The target is a YnfU family zinc-binding protein from the Brucella/Ochrobactrum group: MFEKQIIGVTCPKCGSQIEQTIAWLKSNDKVICPGCGTDFTINSERLSAGLKKAEEAFSKLRKSREL

The starting binder is a 126-residue nanobody: EVQLVESGGGLVQPGGSLRLSCAASGRGYYILFMAWYRQAPGKGRELVAGILLDGTTGYADSVKGRFTISRDNAKNTLYLQMNSLRPEDTAVYYCVALAVALVKIPGDDDDRTDYWGQGTLVTVSS

Here is the predicted structure of the unmutated complex.
Amino acid sequence: MFEKQIIGVTCPKCGSQIEQTIAWLKSNDKVICPGCGTDFTINSERLSAGLKKAEEAFSKLRKSREL
Amino acid sequence: EVQLVESGGGLVQPGGSLRLSCAASGRGYYILFMAWYRQAPGKGRELVAGILLDGTTGYADSVKGRFTISRDNAKNTLYLQMNSLRPEDTAVYYCVALAVALVKIPGDDDDRTDYWGQGTLVTVSS
């Protein structure tokens, strides 16, 4: 769900936004900040689990666009 | 962590309207899904409305056509416009976010994905 959507990751050191697809973030857990050069780790497992929870919760609702 | 602050609750007469707001904050967290839940006295929590990353909205059958969920991404604020209110809509309304810290922080033991506000009371009574 939303695998091609681009989201911003905030660098924990300098606050720079790093834009990546959800698919990339689920598959790659190492990032080097282009703004300050620090490296950091992405919570890829937590992202995947959170997306599944969101899909499950939303599945209980009726979409407004069906009208 | 994510902090959610609801406002806009109050006492209204049947047929009235209220607009609830939920201001979200949390550096380093990405919100994947936002929703409104409600809990009437003596009952369990009920999912009322939700909004996905792409802006797709959904509603429980009990509120469809009367309630509208929306989100202002610039203000990071969730809204619930409640029209044609009935006494059975009386409940504490909770703003809920499913969110993740995208960046792993060494020593951070917080693995929550579900974040809840404190709730705002809506009373619909004559």

The site has two main parts. A largely helical stretch of the target, from Arg46 to Leu61, meets all three CDRs and one framework residue. Beside it, target strands and loops present Phe2, Ile7, Pro12 and Phe40 for packing, while Thr41 and Asn43 pair with the CDR3 backbone. Numbering is sequential along each chain and follows no antibody scheme. All structures and shifts in binding described here are computed, and none has been checked by measurement. Each mutant is compared with the reference, the best design up to that point.

The first mutant carries V103I in CDR3, where the valine rests against target Pro12 and Phe40. In the model, the change appears to compromise binding, and it is dropped. The isoleucine keeps Phe40 but trades Pro12 for target Val9, and CDR1 gains contacts with target Gly8 and Thr10. The extra carbon may seat the loop less well, though the contacts alone do not explain the loss.

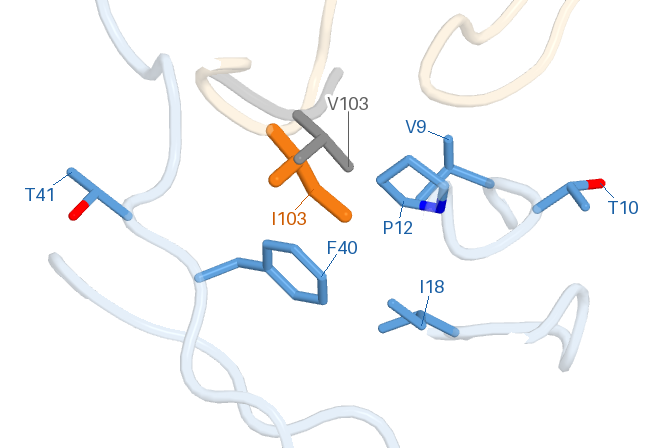
V103I beside target Val9, Pro12 and Phe40, with the old side chain gray, the new one orange and target residues blue. Throughout, dashed lines are the polar contacts of just the one model drawn; some don't hold up in repeat predictions, and the text doesn't count them.

G50F and Y59V alter two CDR2 residues that only graze the target, Gly50 at Phe58 and Leu61, and Tyr59 at Leu61 and Ser64. The pair leaves the nanobody a weaker predicted binder, so the reference stands. The new phenylalanine packs against target Phe58 and Leu61, but binder Phe33 and Thr56 lose Phe58, and Val59 makes no lasting contact. The added ring may simply displace existing packing.

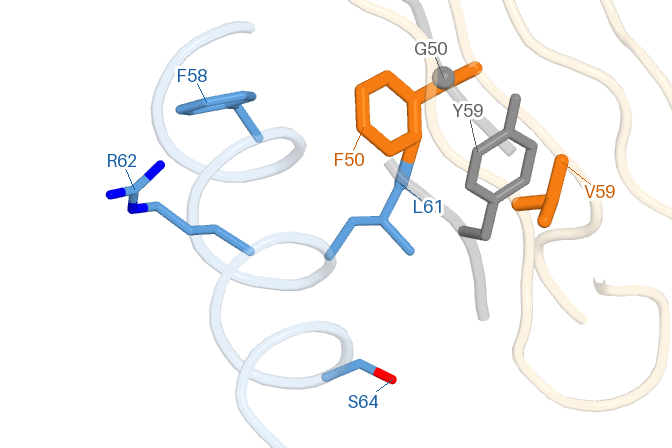
G50F and Y59V near target Phe58, Leu61, Arg62 and Ser64.

The next mutant combines R27D, V100I and A101G. Arg27 in CDR1 has no stable partner, while in CDR3 Val100 lies against target Arg46 and Leu47, and the Ala101 backbone hydrogen-bonds to target Asn43. On this prediction, the changes would make binding no different, and they are not kept. The contacts persist, plausibly because isoleucine resembles valine and a backbone bond needs no side chain.

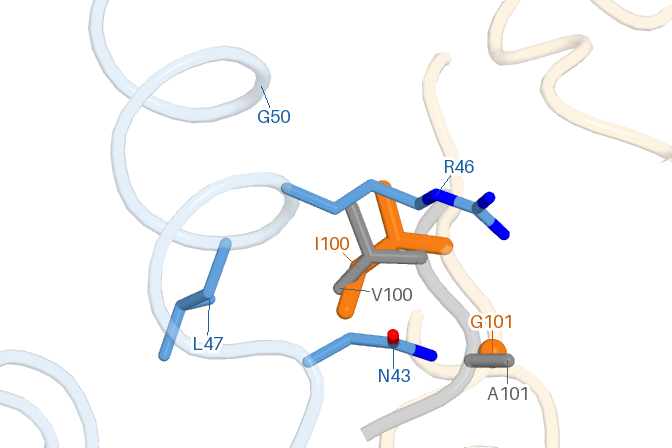
V100I and A101G with target Asn43, Arg46 and Leu47.

D54T replaces a CDR2 aspartate that sits against target Phe2. As modelled, it appears to boost binding, and this mutant becomes the reference. Thr54 touches the same phenylalanine, so the gain probably lies in chemistry: a neutral side chain with a methyl group suits an aromatic neighbor better than a carboxylate, which is costly to shield from water.

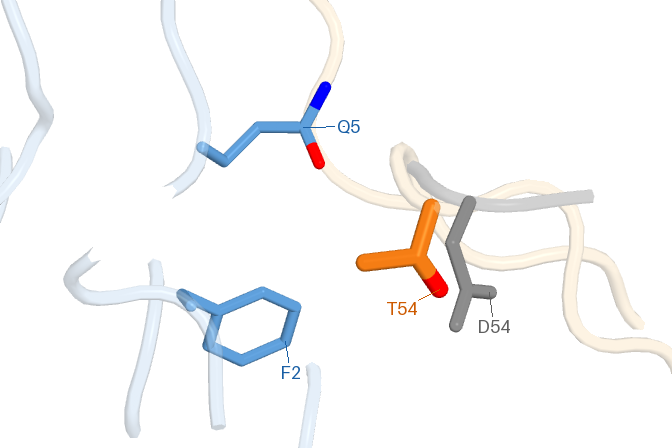
D54T beside target Phe2 and Gln5.

F33L, V103S and T113E come together. Phe33 in CDR1 covers target Ala54, Ala57 and Phe58, Val103 meets target Pro12 and Phe40, and Thr113 in CDR3 hydrogen-bonds to target Lys53. The result is expected to be a weaker binder and is set aside. Glu113 forms a salt bridge with Lys53, but Leu33 retains only Ala54, Ser103 only Phe40, and two CDR3 backbone bonds disappear. Lost packing and pairing likely outweigh the new charge pair.

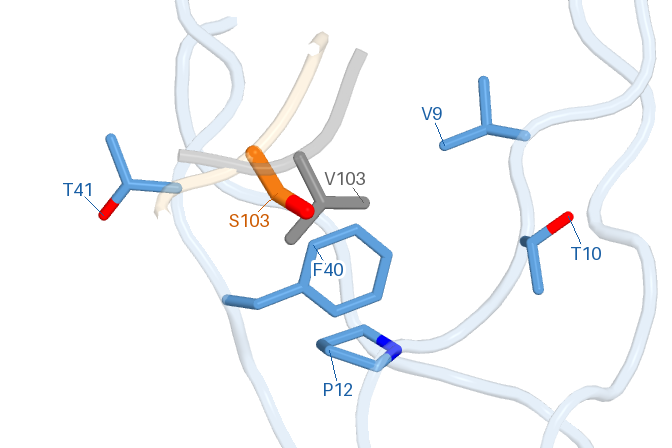
V103S with target Pro12, Phe40 and Thr41.

Another mutant joins Y30I and G55D to V103I. Tyr30 in CDR1 leans on target Ile7, Gly55 in CDR2 has no regular contact, and Val103 sits at target Pro12 and Phe40. By the prediction, binding would be about the same, so the reference is unchanged. Both isoleucines add target Val9, and binder Arg27 reaches target Thr10 and Pro12, while the losses include binder Asp114's salt bridge to target Lys53. Gains and losses may cancel.

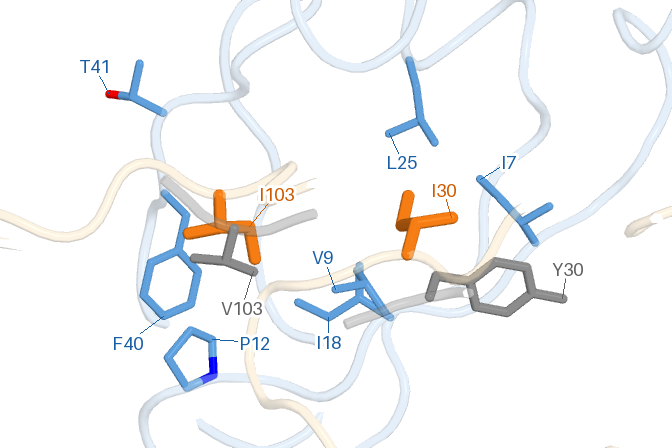
V103I and Y30I among target Ile7, Val9, Pro12 and Phe40.

G50V, L52V and T56V put three valines into CDR2. Gly50 lies at the edge of target Phe58 and Leu61, Leu52 spans target Phe2, Ala54 and Phe58, and Thr56 also meets Phe58. In the calculation, the set appears to compromise binding severely and is rejected. Val50 gains Leu61 and Val56 keeps Phe58, but Val52 reaches only Phe58, which binder Phe33 loses. Shortening position 52 and filling position 50 could both contribute.

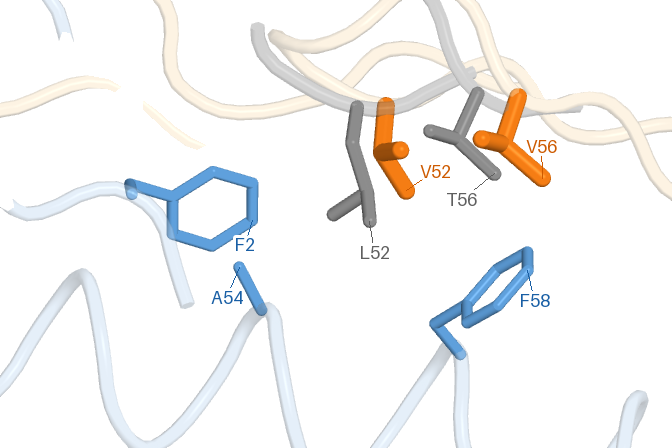
L52V and T56V facing target Phe2, Ala54 and Phe58.

A101V, T113F and D114W change three CDR3 residues with polar contacts: the Ala101 backbone bonds to target Asn43, and Thr113 and Asp114 hold target Lys53 by a hydrogen bond and a salt bridge. They leave the nanobody a stronger predicted binder, and all three enter the reference. Phe113 lies along target Arg46, Ala49, Gly50 and Lys53, Trp114 covers target Ala57, and Val101 only brushes Asn43. Small residues on the helix probably leave room for flat rings, though no single change can take the credit.

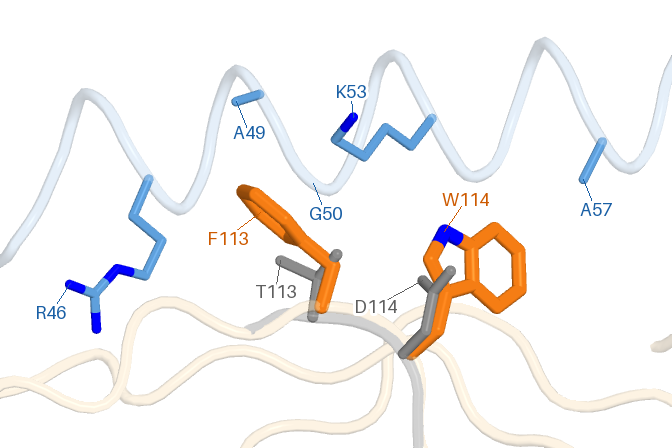
T113F and D114W along target Arg46, Ala49, Gly50, Lys53 and Ala57.

Y59F removes the hydroxyl from the CDR2 tyrosine that skims target Leu61 and Ser64. On this prediction, it would make no difference to binding, and the tyrosine stays. Phe59 forms a main-chain hydrogen bond with target Arg62. Neither that bond nor the hydroxyl seems to count for much.

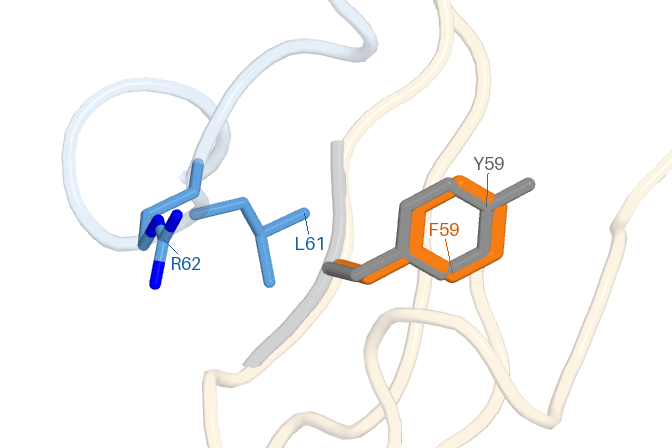
Y59F next to target Leu61 and Arg62.

L98Y and W114E both face the target helix from CDR3, Leu98 at Gly50, Lys53 and Ala54, and Trp114 at Ala57. They yield a weaker binder in the model and are not carried forward. Tyr98 now meets Lys53 and Ala57, Glu114 finds no steady partner, and binder Leu32 and Leu52 each lose some helix packing. Removing the indole, crowding position 98, or both could be responsible.

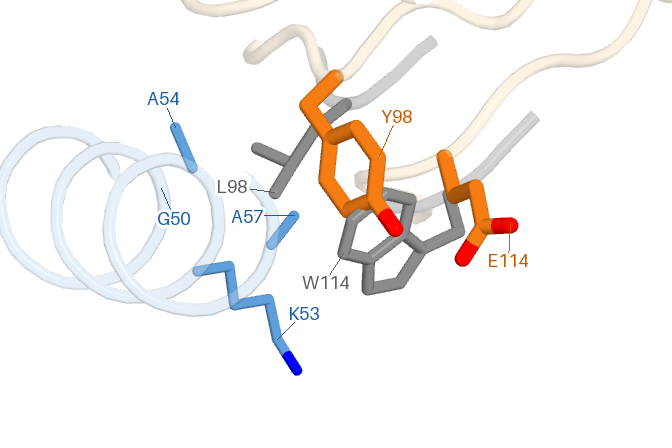
L98Y and W114E with target Gly50, Lys53, Ala54 and Ala57.

L53I alters a CDR2 leucine touching target Phe2 and Gln5, and the accompanying F113T removes the ring that runs from target Arg46 to Lys53. As computed, binding would be much the same, and the reference is retained. Ile53 keeps only Phe2, and Thr113 regains its hydrogen bond to Lys53. Unless the changes offset each other, position 113 seems able to work through either packing or a polar bond.

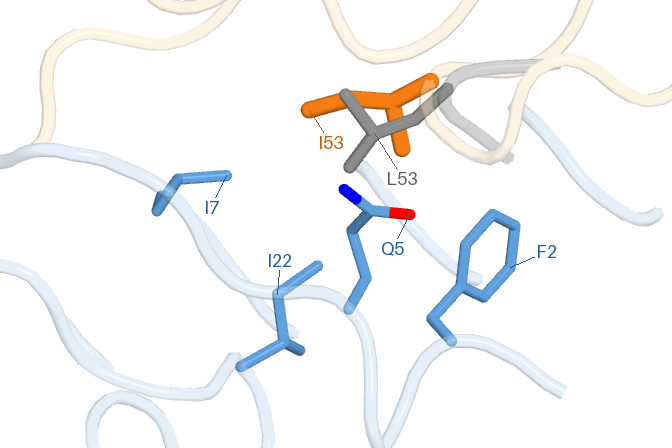
L53I near target Phe2, Gln5, Ile7 and Ile22.

F113T returns with T54S and V103W, so the changes reach the binder's contacts with the target helix, with Phe2, and with Pro12 and Phe40, respectively. In the model, this mutant appears to compromise binding greatly and is discarded. Ser54 scarcely reaches Phe2, and Thr113 again bonds to target Lys53. Trp103 adds target Val9, Ile18, Val31 and Ile42, plus a hydrogen bond to the Thr10 backbone. The indole may be intruding into the target's core, and the methyl lost at position 54 may cost something too.

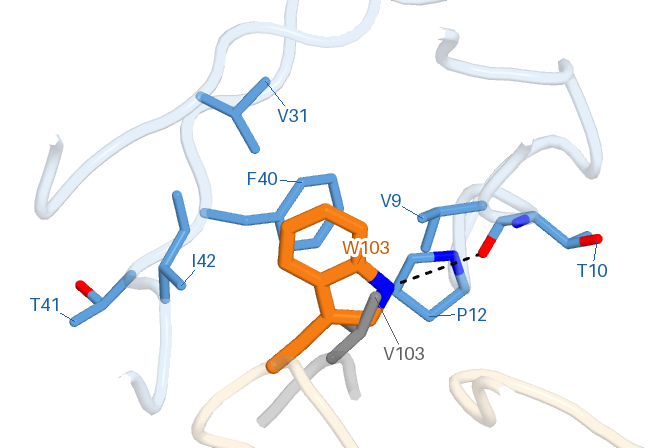
V103W among target Val9, Thr10, Pro12, Val31, Phe40 and Ile42.

Y59R and D111S act at the margins, where binder Tyr59 lightly contacts target Leu61 and Ser64, and Asp111 in CDR3 just reaches target Arg46. They leave the nanobody a stronger binder by prediction, and both join the reference. Arg59 packs against target Arg62 and pairs with its backbone, and framework Asp61 gains a salt bridge to the same residue. Ser111 stays marginal. Since Y59F made the backbone bond without benefit, the added packing and salt bridge are likelier causes, although D111S may contribute.

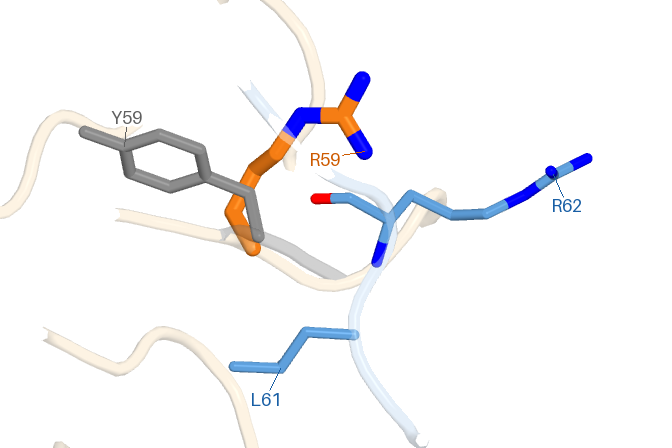
Y59R beside target Leu61 and Arg62.

L98E, V100Q and L102W rework CDR3. Leu98 sits on target Gly50, Lys53 and Ala54, and Val100 on target Arg46, while Leu102 meets target Ile42 and Leu47 and pairs with the Asn43 backbone. On this prediction, binding would be far weaker, so none is kept. The binder shifts on the target. Gln100 holds Arg46, but Glu98 hardly touches Ala54, and Trp102, still paired with Asn43, moves toward target Val9, Ile18, Leu25 and Val31. A charge on a nonpolar patch and an oversized ring are both plausible causes.

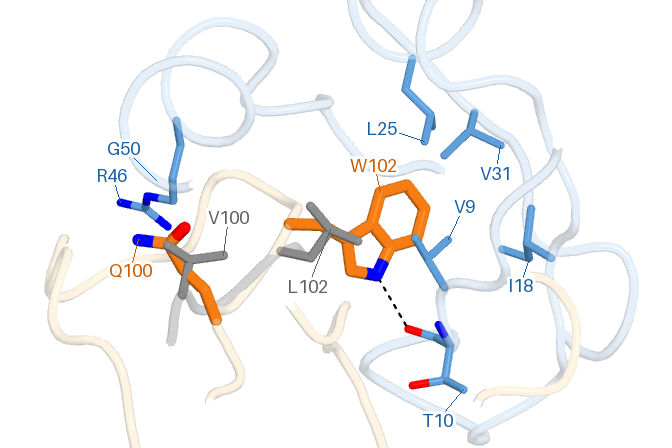
L102W and V100Q with target Val9, Ile18, Leu25, Val31 and Arg46.

T56I changes the CDR2 threonine that rests on target Phe58. As modelled, it appears to be neutral and is not adopted. Ile56 keeps Phe58 and adds target Lys63, a flexible loop side chain that probably offers little to pack against.

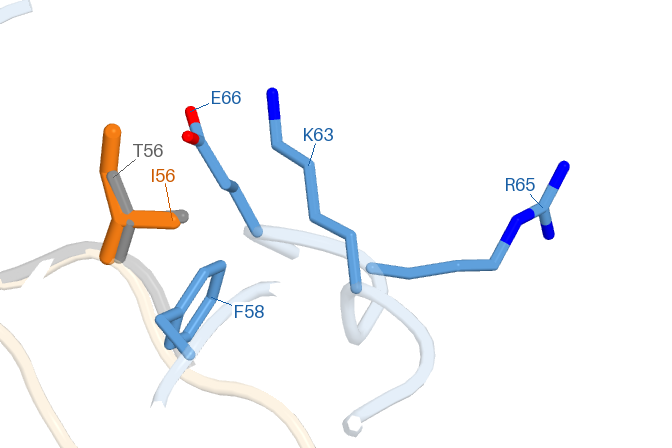
T56I near target Phe58 and Lys63.

L32I, L98F and S111Y all face the target helix. Leu32 in CDR1 contacts its Leu47, Gly50 and Leu51, Leu98 covers its Gly50, Lys53 and Ala54, and Ser111 grazes its Arg46. Together they leave a much weaker predicted binder, and the reference holds. Ile32 shifts to target Phe2, Leu51 and Ala54, while Phe98 and Tyr111 keep the old partners. Binder Phe33 and Leu52 lose Ala54, and Tyr30 loses a hydrogen bond to target Gly8. The new shapes at 32 and 98 may disturb their closely fitted neighbors.

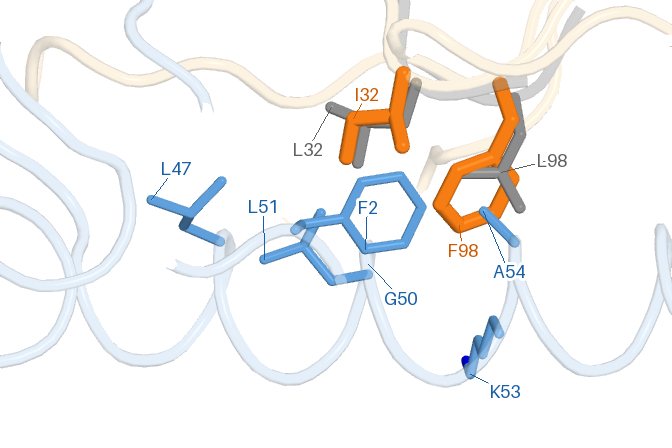
L32I and L98F against target Phe2, Leu47, Gly50, Leu51, Lys53 and Ala54.

Y30T shortens the CDR1 tyrosine that lies on target Ile7 and hydrogen-bonds to the Gly8 backbone. By the prediction, binding would be no different, and Tyr30 remains. Thr30 makes only glancing contact with those residues, and binder Leu102 loses target Ile42, which suggests that these contacts contribute little.

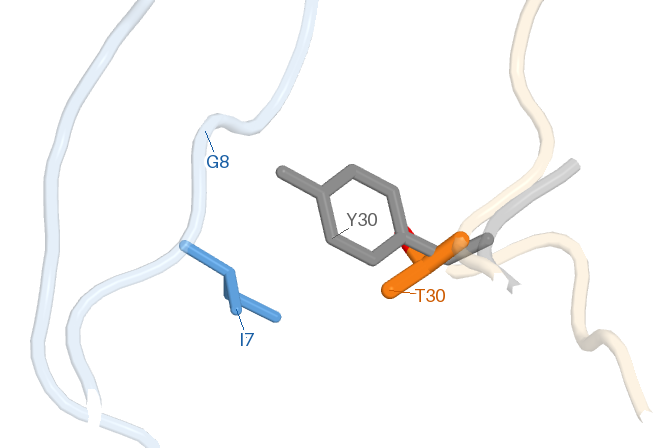
Y30T beside target Ile7 and Gly8.

The best design overall carries D54T, Y59R, A101V, D111S, T113F and D114W. It is predicted to bind far better than the start, with a confidently modelled interface.

Its sequence is: EVQLVESGGGLVQPGGSLRLSCAASGRGYYILFMAWYRQAPGKGRELVAGILLTGTTGRADSVKGRFTISRDNAKNTLYLQMNSLRPEDTAVYYCVALAVVLVKIPGDDDSRFWYWGQGTLVTVSS

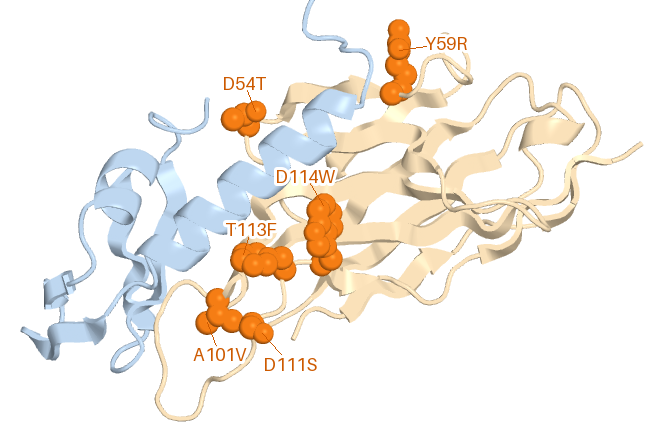
The whole final complex, with the target pale blue, the binder pale orange and the side chains that differ from the start as orange spheres.

The predictions favor a closely fitted nonpolar surface against the target helix, built from binder Leu32, Phe33, Leu52 and Leu98, with glycine at binder position 50. Every mutant that alters this group fares worse, although each carries several changes. Aromatic residues at binder positions 113 and 114 extend that surface, and threonine seems acceptable at 113. Beside target Phe2, threonine is preferred to aspartate at binder position 54, the only gain traced to a single change.

On the strand side, the models favor moderate aliphatic side chains, Leu102 and Val103, with the backbones of binder Leu102 and Lys104 paired to target Asn43 and Thr41. At the rim, they favor the arrangement in which binder Arg59 and Asp61 engage target Arg62, while binder positions 30 and 56 tolerate the alternatives tried. The predictions argue against tryptophan at 102 or 103, a charge or a ring at 98, and bulk at 50. They also warn against judging a change by its new contacts alone, since these often come at the expense of a neighbor's packing.